Client: How does a nanobody grip a site where aromatic rings lie among acidic and basic side chains, so that covering one risks burying a charge beside it? The target is the [ribosomal protein bS18]-alanine N-acetyltransferase of a Marinimicrobia bacterium.

Target: MIISAHLSQLDEIVSIENSSFEKPWTRNQIKGDIQANISSENWVYTLDGKVVGYIFGWISQNKFHLHNIAVHPDHLRKKIGKKLIKHIILIVADQKVNVILLEVSVNNFSARKCYQSLGFVQTGIRKDYYSKGDDAILYNLEIN

Starting nanobody: EVQLVESGGGLVQAGGSLRLSCVASGITIAGDIMAWYRQPPGNERDWVATILYTTTAYADSVKGRFTVSRDNAKNTLYLQMNSLEPEDTATYYCWDINRRIWGQGTLVTVSS

Predicted starting complex, target first:
């Protein structure tokens, strides 16, 4: 089940964040994004009432900027990330959004394959964006 | 070599105003989601405001008093703080969400 992110889920989101990233967002950074609700689209994927994945992004100038997505390590092969992105595509189509934008590590092979399978197109590279040797690949998906 | 440097903090009386600046070097922040956080003495860093292009959001405690803005030509993020209260006393940090980097902080002290 995909539902809007809420502060009651903060501990579960933080746990996934800490297990998913070398430089995780802090609890208060995740809280701040949930509290910025007027401009944000933040959603969680639940299984049996437990959070197993999430997607965070902002809408600005008719564009959705995806800036955090993760899936619980024990649930990685269940297409949860793909389902979260498909949910965002559906939600933002009704909000006059015409493009979804994201950055992803060049080394995140599985995420890149997922984005490509959803029709995202590479639009650029930012060298050493995350750290030395860890470039960002820029992807766009046009809506409509 | 990449840095975010805050300035404009200081001592101000309650009801006063300050404008904070965050100047980026080594990167261009124009397309980045940027935020202000503050750390009151002895406490954790708390969210203040976020900006992407011209879209903004604010913590309830600062709505109507604080305004976040950016000047892309100067590669600078601003926080205009009006009607300051003693509970606004904190070290203020800028944060680049996309790059996951913090500035060094600037201290604001609001006296009653």
């Amino acid at each position: 089940m995909i539902i809007s992110a809420h502060l009651s889920q903060l501990d579960e989101i933080v746990s996934i964040e800490n297990s998913s990233f070398e430089k995780p967002w802090t609890r208060n950074q995740i809280k701040g994004d949930i509290q910025a609700n007027i401009s944000s689209e933040n959603w969680v994927y639940t299984l049996d009432g437990k959070v197993v994945g999430y997607i965070f992004g902002w809408i600005s100038q008719n564009k959705f900027h995806l800036h955090n997505i993760a899936v619980h390590p024990d649930h990685l092969r269940k297409k949860i990330g793909k389902k979260l992105i498909k949910h965002i595509i559906l939600i933002v189509a009704d909000q006059k959004v015409n493009v979804i934008l994201l950055e992803v590590s060049v080394n995140n092979f599985s995420a890149r394959k997922c984005y490509q399978s959803l029709g995202f197109v590479q639009t650029g590279i930012r060298k050493d964006y995350y750290s030395k040797g860890d470039d960002a690949i820029l992807y766009n998906l046009e809506i409509n | 070599e990449v840095q975010l440097v805050e300035s404009g903090g200081g001592l101000v009386q309650a009801g006063g105003s300050l404008r904070l600046s965050c100047v980026a070097s080594g990167i261009t922040i124009a397309g980045d989601i940027m935020a202000w956080y503050r750390q009151p003495p002895g406490n954790e860093r708390d969210w203040v405001a976020t900006i992407l292009y011209t879209t903004t959001a604010y913590a309830d405690s600062v709505k109507g008093r604080f305004t976040v803005s950016r000047d892309n030509a100067k590669n600078t993020l601003y926080l205009q703080m009006n009607s300051l209260e003693p509970e606004d006393t904190a070290t203020y940090y800028c944060w680049d969400i996309n790059r996951r980097i913090w500035g060094q902080g600037t201290l604001v002290t609001v006296s009653s």

Consultant: It needs to match both shape and charge. Every structure and outcome here is predicted by a model, not measured in an experiment. Numbering runs sequentially along each chain, without an antibody scheme.

Client: What about I33S in the binder's CDR1, where isoleucine rests against target H67?

Consultant: This candidate is a better predicted binder and becomes the reference. Serine keeps the contact and adds a hydrogen bond to H67, although binder E44 loses one to target N28. A small hydroxyl probably suits the polar ring.

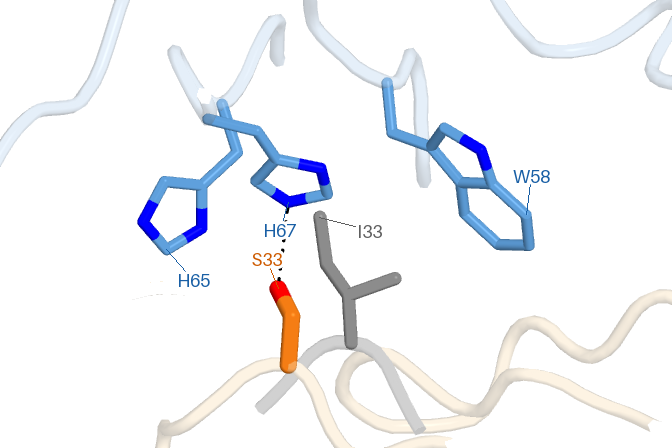
I33S near target W58, H65 and H67; close-ups show old side chains gray, new ones orange and target residues blue. Each close-up shows one of several predicted models, with close polar atoms joined by dashes; some don't hold up in repeat predictions, and the text doesn't count them.

Client: And I27Y, at a CDR1 position with no lasting target contact?

Consultant: It ranks level with the reference, which stays. Tyrosine finds no steady partner either.

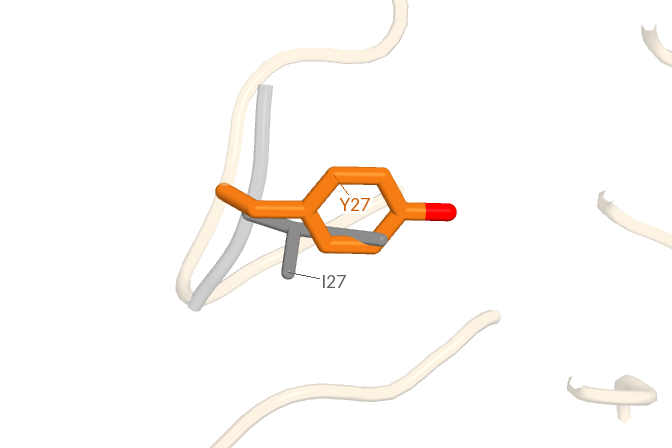
I27Y, with the old binder overlaid on the new pose and no target residue close enough to draw.

Client: In CDR2, T50 lies against target W58. How does T50I fare?

Consultant: It scores below the reference and is dropped. Isoleucine still meets W58, while binder D46 loses a hydrogen bond to target N28. The local contacts offer no clear explanation.

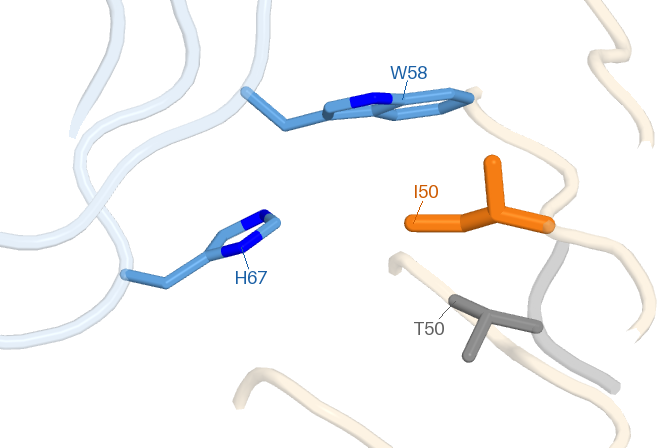
T50I beside target W58 and H67.

Client: Take T55D/I97K. T55 touches target W58 and hydrogen-bonds to S60; I97, in CDR3, touches target W25 and H67.

Consultant: The pair ranks higher, and both carry forward. Aspartate keeps only the S60 bond. Lysine lies along target W25, W58 and H67 and forms a salt bridge with target D33. A hydrocarbon stem with a charged tip plausibly suits that mixed surface, but neither mutation is tested alone.

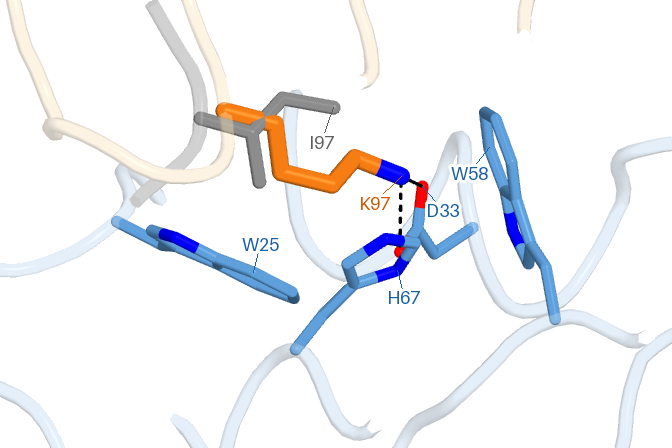
I97K among target W25, D33, W58 and H67.

Client: What of R99E/R100Y? R99 contacts target Y129, near the like charge of R126. R100 forms a salt bridge with target E17, hydrogen-bonds to N68 and the K23 backbone, and touches F21 and W25.

Consultant: This is a far poorer predicted binder and is discarded. The model cannot place it reliably, so its contacts are unknown. Losing the R100 network is a plausible cause, though the glutamate may contribute.

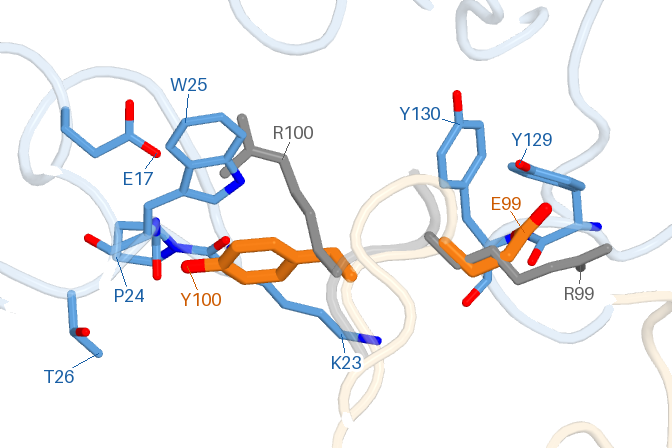
R99E/R100Y overlaid on the earlier pose, near target E17, K23, W25 and Y129.

Client: How about W95S/K97F in CDR3? W95 covers target W25 and Q29, while K97 has its ring contacts and the bridge to target D33.

Consultant: The candidate ranks lower, so the reference stands. Serine hydrogen-bonds to Q29, and phenylalanine contacts only W25, including through a backbone hydrogen bond. Lost tryptophan coverage and the missing salt bridge could each matter.

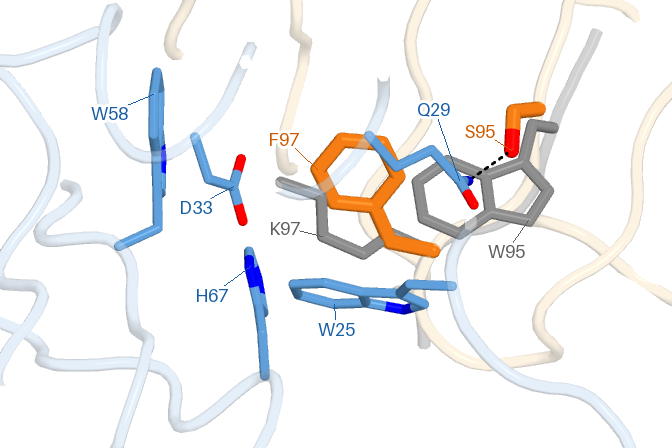
W95S/K97F near target W25, Q29, D33, W58 and H67.

Client: CDR3's N98 hydrogen-bonds to target E103. What happens with N98S?

Consultant: It scores below the reference and is left behind. Serine merely grazes target Y129 and Y130, and is probably too short to reach E103. New contacts elsewhere do not compensate.

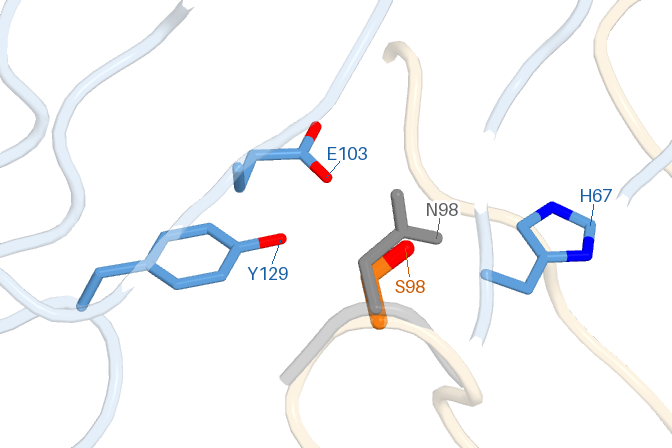
N98S near target H67, E103 and Y129.

Client: And R99G? That arginine lies against target Y129 and bonds to its backbone, close to R126.

Consultant: Glycine makes a better predicted binder, which becomes the reference. Its backbone hydrogen-bonds to Y129, while binder I27 gains contact with Y129 and the binder T28 backbone bonds to target R126. Removing bulk and charge repulsion likely lets CDR1 settle closer, despite binder D32 now sitting near the like charge of target E103.

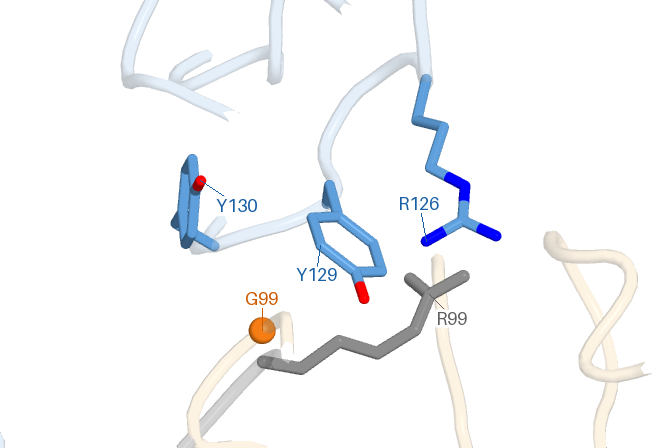
R99G beside target R126, Y129 and Y130.

Client: T54 in CDR2 only brushes target Q61. Does T54E matter?

Consultant: The ranking hardly moves, so the reference stays. Glutamate has the same marginal contact.

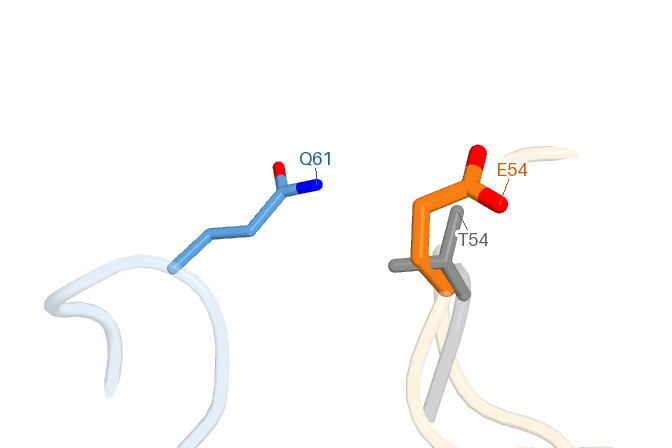
T54E near target Q61.

Client: What about Y58F, also in CDR2, where tyrosine has no steady target partner?

Consultant: It scores on a par with the reference and is not kept. Phenylalanine has none either, so the hydroxyl seems dispensable.

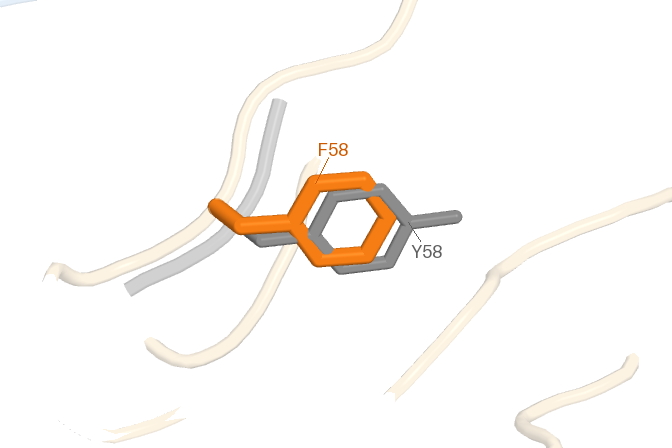
Y58F, with no target residue close enough to draw.

Client: Consider K97H/R100K, replacing the residues that form salt bridges with target D33 and E17.

Consultant: The result is a poorer predicted binder, and both are rejected. Histidine hydrogen-bonds to D33 and touches target W25 and H67, but loses W58 and the salt bridge. Lysine at 100 only skims W25. Positive charge alone apparently cannot reproduce the contacts of arginine's flat guanidinium group, though either mutation could cause the drop.

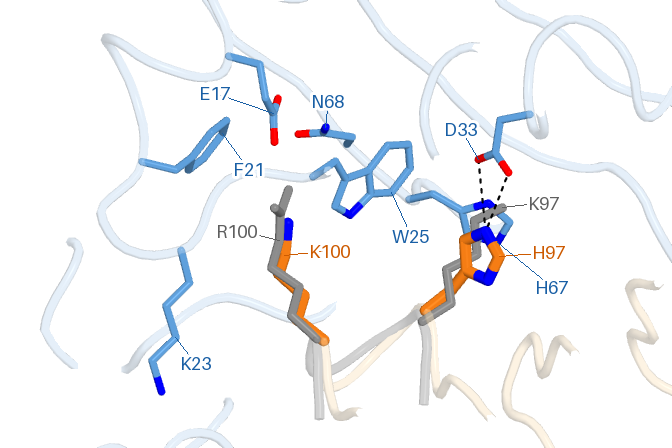
K97H/R100K near target E17, F21, W25, D33, H67 and N68.

Client: A57 in CDR2 touches target I38. How does A57R compare?

Consultant: It ranks about even, leaving the reference unchanged. Arginine contacts target N37 and I38 and hydrogen-bonds to the N37 backbone. The cost of ordering a flexible side chain may offset those gains.

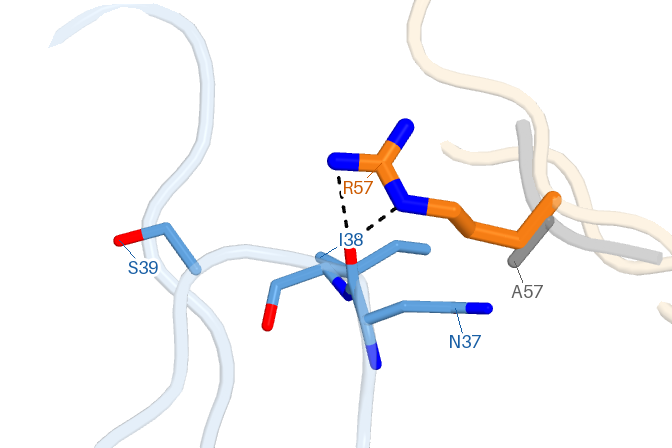
A57R beside target N37, I38 and S39.

Client: What about T28N/T50M? The backbone of binder T28 bonds to target R126, and T50 touches target W58.

Consultant: Together they score above the reference and replace it. Asparagine preserves the backbone bond. Methionine spans target G32, A36 and W58, and the binder's framework D46 and W47 gain contacts. An unbranched chain may fit where isoleucine does not, although the gain cannot be assigned to methionine alone.

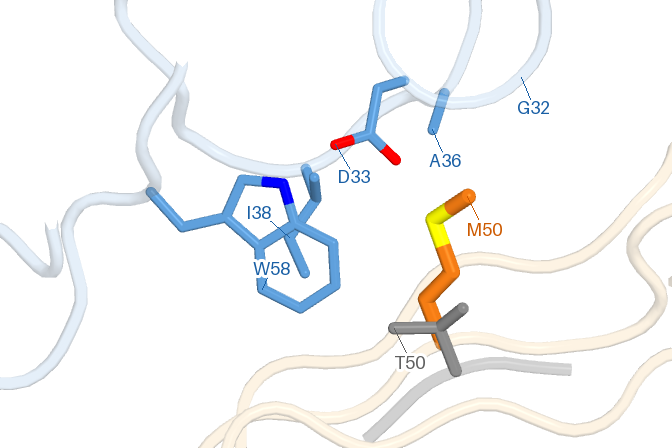
T50M among target G32, D33, A36, I38 and W58.

Client: And W95E/R100Y, replacing the tryptophan over target W25 and Q29 and the arginine paired with target E17?

Consultant: This candidate ranks lower and is set aside. Glutamate hydrogen-bonds to Q29 but leaves W25, while tyrosine touches only W25. Both the lost ring coverage and the lost polar network are likely costs.

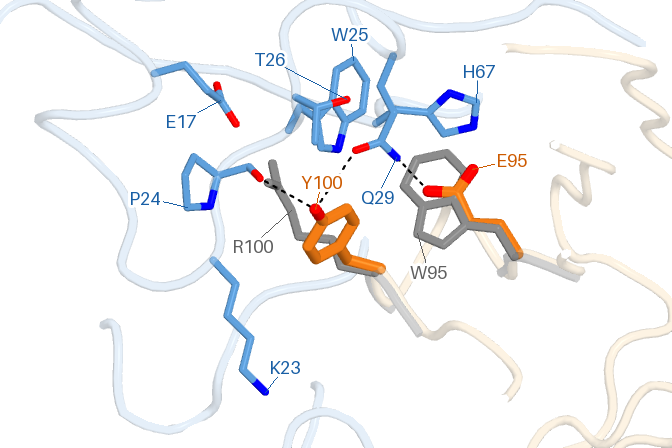
W95E/R100Y near target E17, K23, W25 and Q29.

Client: How does D32W/W95N do? Binder D32, in CDR1, forms a salt bridge with target R126 near E103, and W95 covers target W25 and Q29.

Consultant: It scores below the reference, which is retained. The new tryptophan lies against E103 and R126 and hydrogen-bonds to target Y129, but the salt bridge and binder N28's backbone bond to R126 disappear. Asparagine scarcely reaches Q29. Either mutation could be responsible.

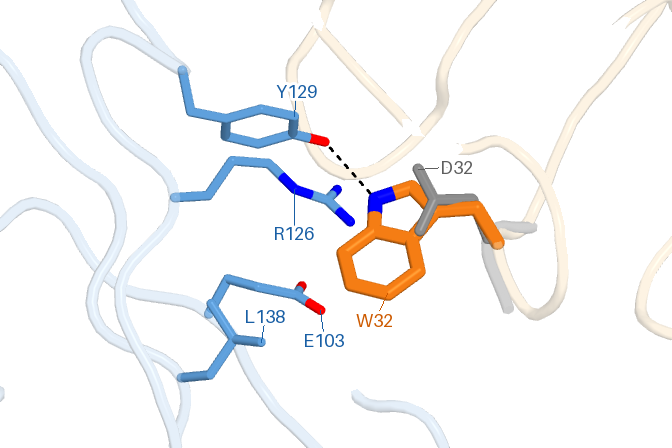
D32W near target E103, R126, Y129 and L138.

Client: Take N28M/D55N. Binder N28 bonds through its backbone to target R126, and D55 hydrogen-bonds to target S60.

Consultant: The two designs rank alike, so the reference stays. Both bonds survive, and N55 adds one to the target I59 backbone. This suggests that position 28 works through its main chain and position 55 needs no charge.

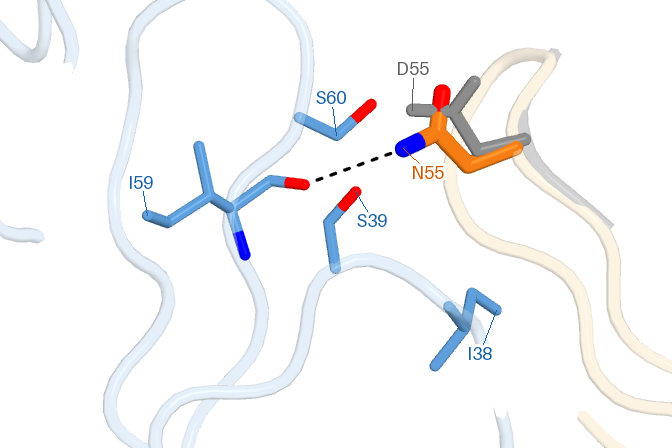
D55N beside target I38, S39, I59 and S60.

Client: G31 in CDR1 makes only glancing contact with target H65. What does G31L do?

Consultant: Its score is essentially unchanged, and it is not adopted. Leucine engages H65 no more than glycine does.

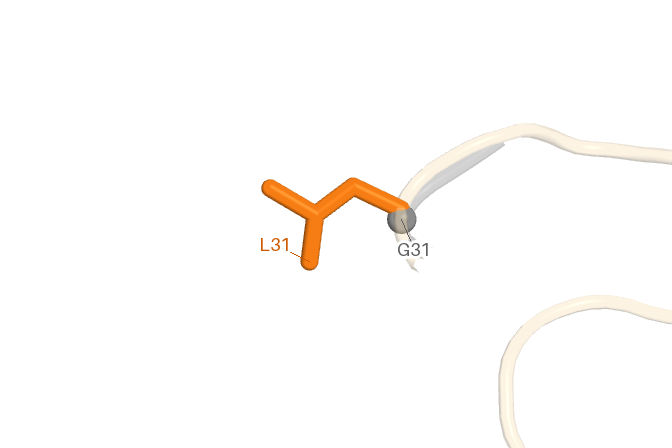
G31L, with no target residue close enough to draw.

Client: Which design comes out best overall?

Consultant: The one carrying T28N/I33S/T50M/T55D/I97K/R99G. It is a far better predicted binder than the start, with a confidently modelled interface.

Final nanobody: EVQLVESGGGLVQAGGSLRLSCVASGINIAGDSMAWYRQPPGNERDWVAMILYTDTAYADSVKGRFTVSRDNAKNTLYLQMNSLEPEDTATYYCWDKNGRIWGQGTLVTVSS

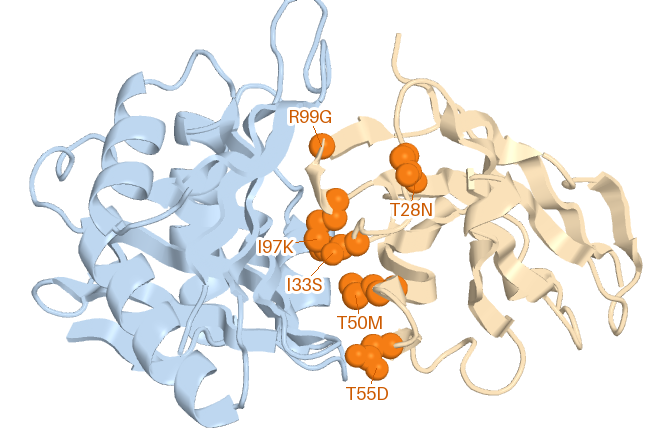
The final complex, with the target pale blue, the binder pale orange and side chains differing from the start as orange spheres.

Client: So what does this target want from a binder?

Consultant: The predictions favor a CDR3 that combines ring coverage with well-placed polar groups. That means binder W95 over target W25 and Q29, K97 reaching past the rings to target D33, N98 bonding to target E103, and R100 linking target E17, K23 and N68. The support for W95, K97 and R100 comes from paired mutations, so their individual shares are uncertain.

Around that core, the predictions favor glycine at binder 99, a small hydroxyl at 33 for target H67, and a hydrogen-bonding group at 55 for target S60. The best design also has methionine at 50 against target A36 and W58, aspartate at 32 paired with target R126, and unvaried L52 and Y53 against target H65. The mutations tried at binder 27, 31, 54, 57 and 58 make little difference.

The predictions argue against arginine at binder 99 near target R126, isoleucine at 50, shortening N98, and replacing W95 or R100 with side chains that keep only part of their contacts.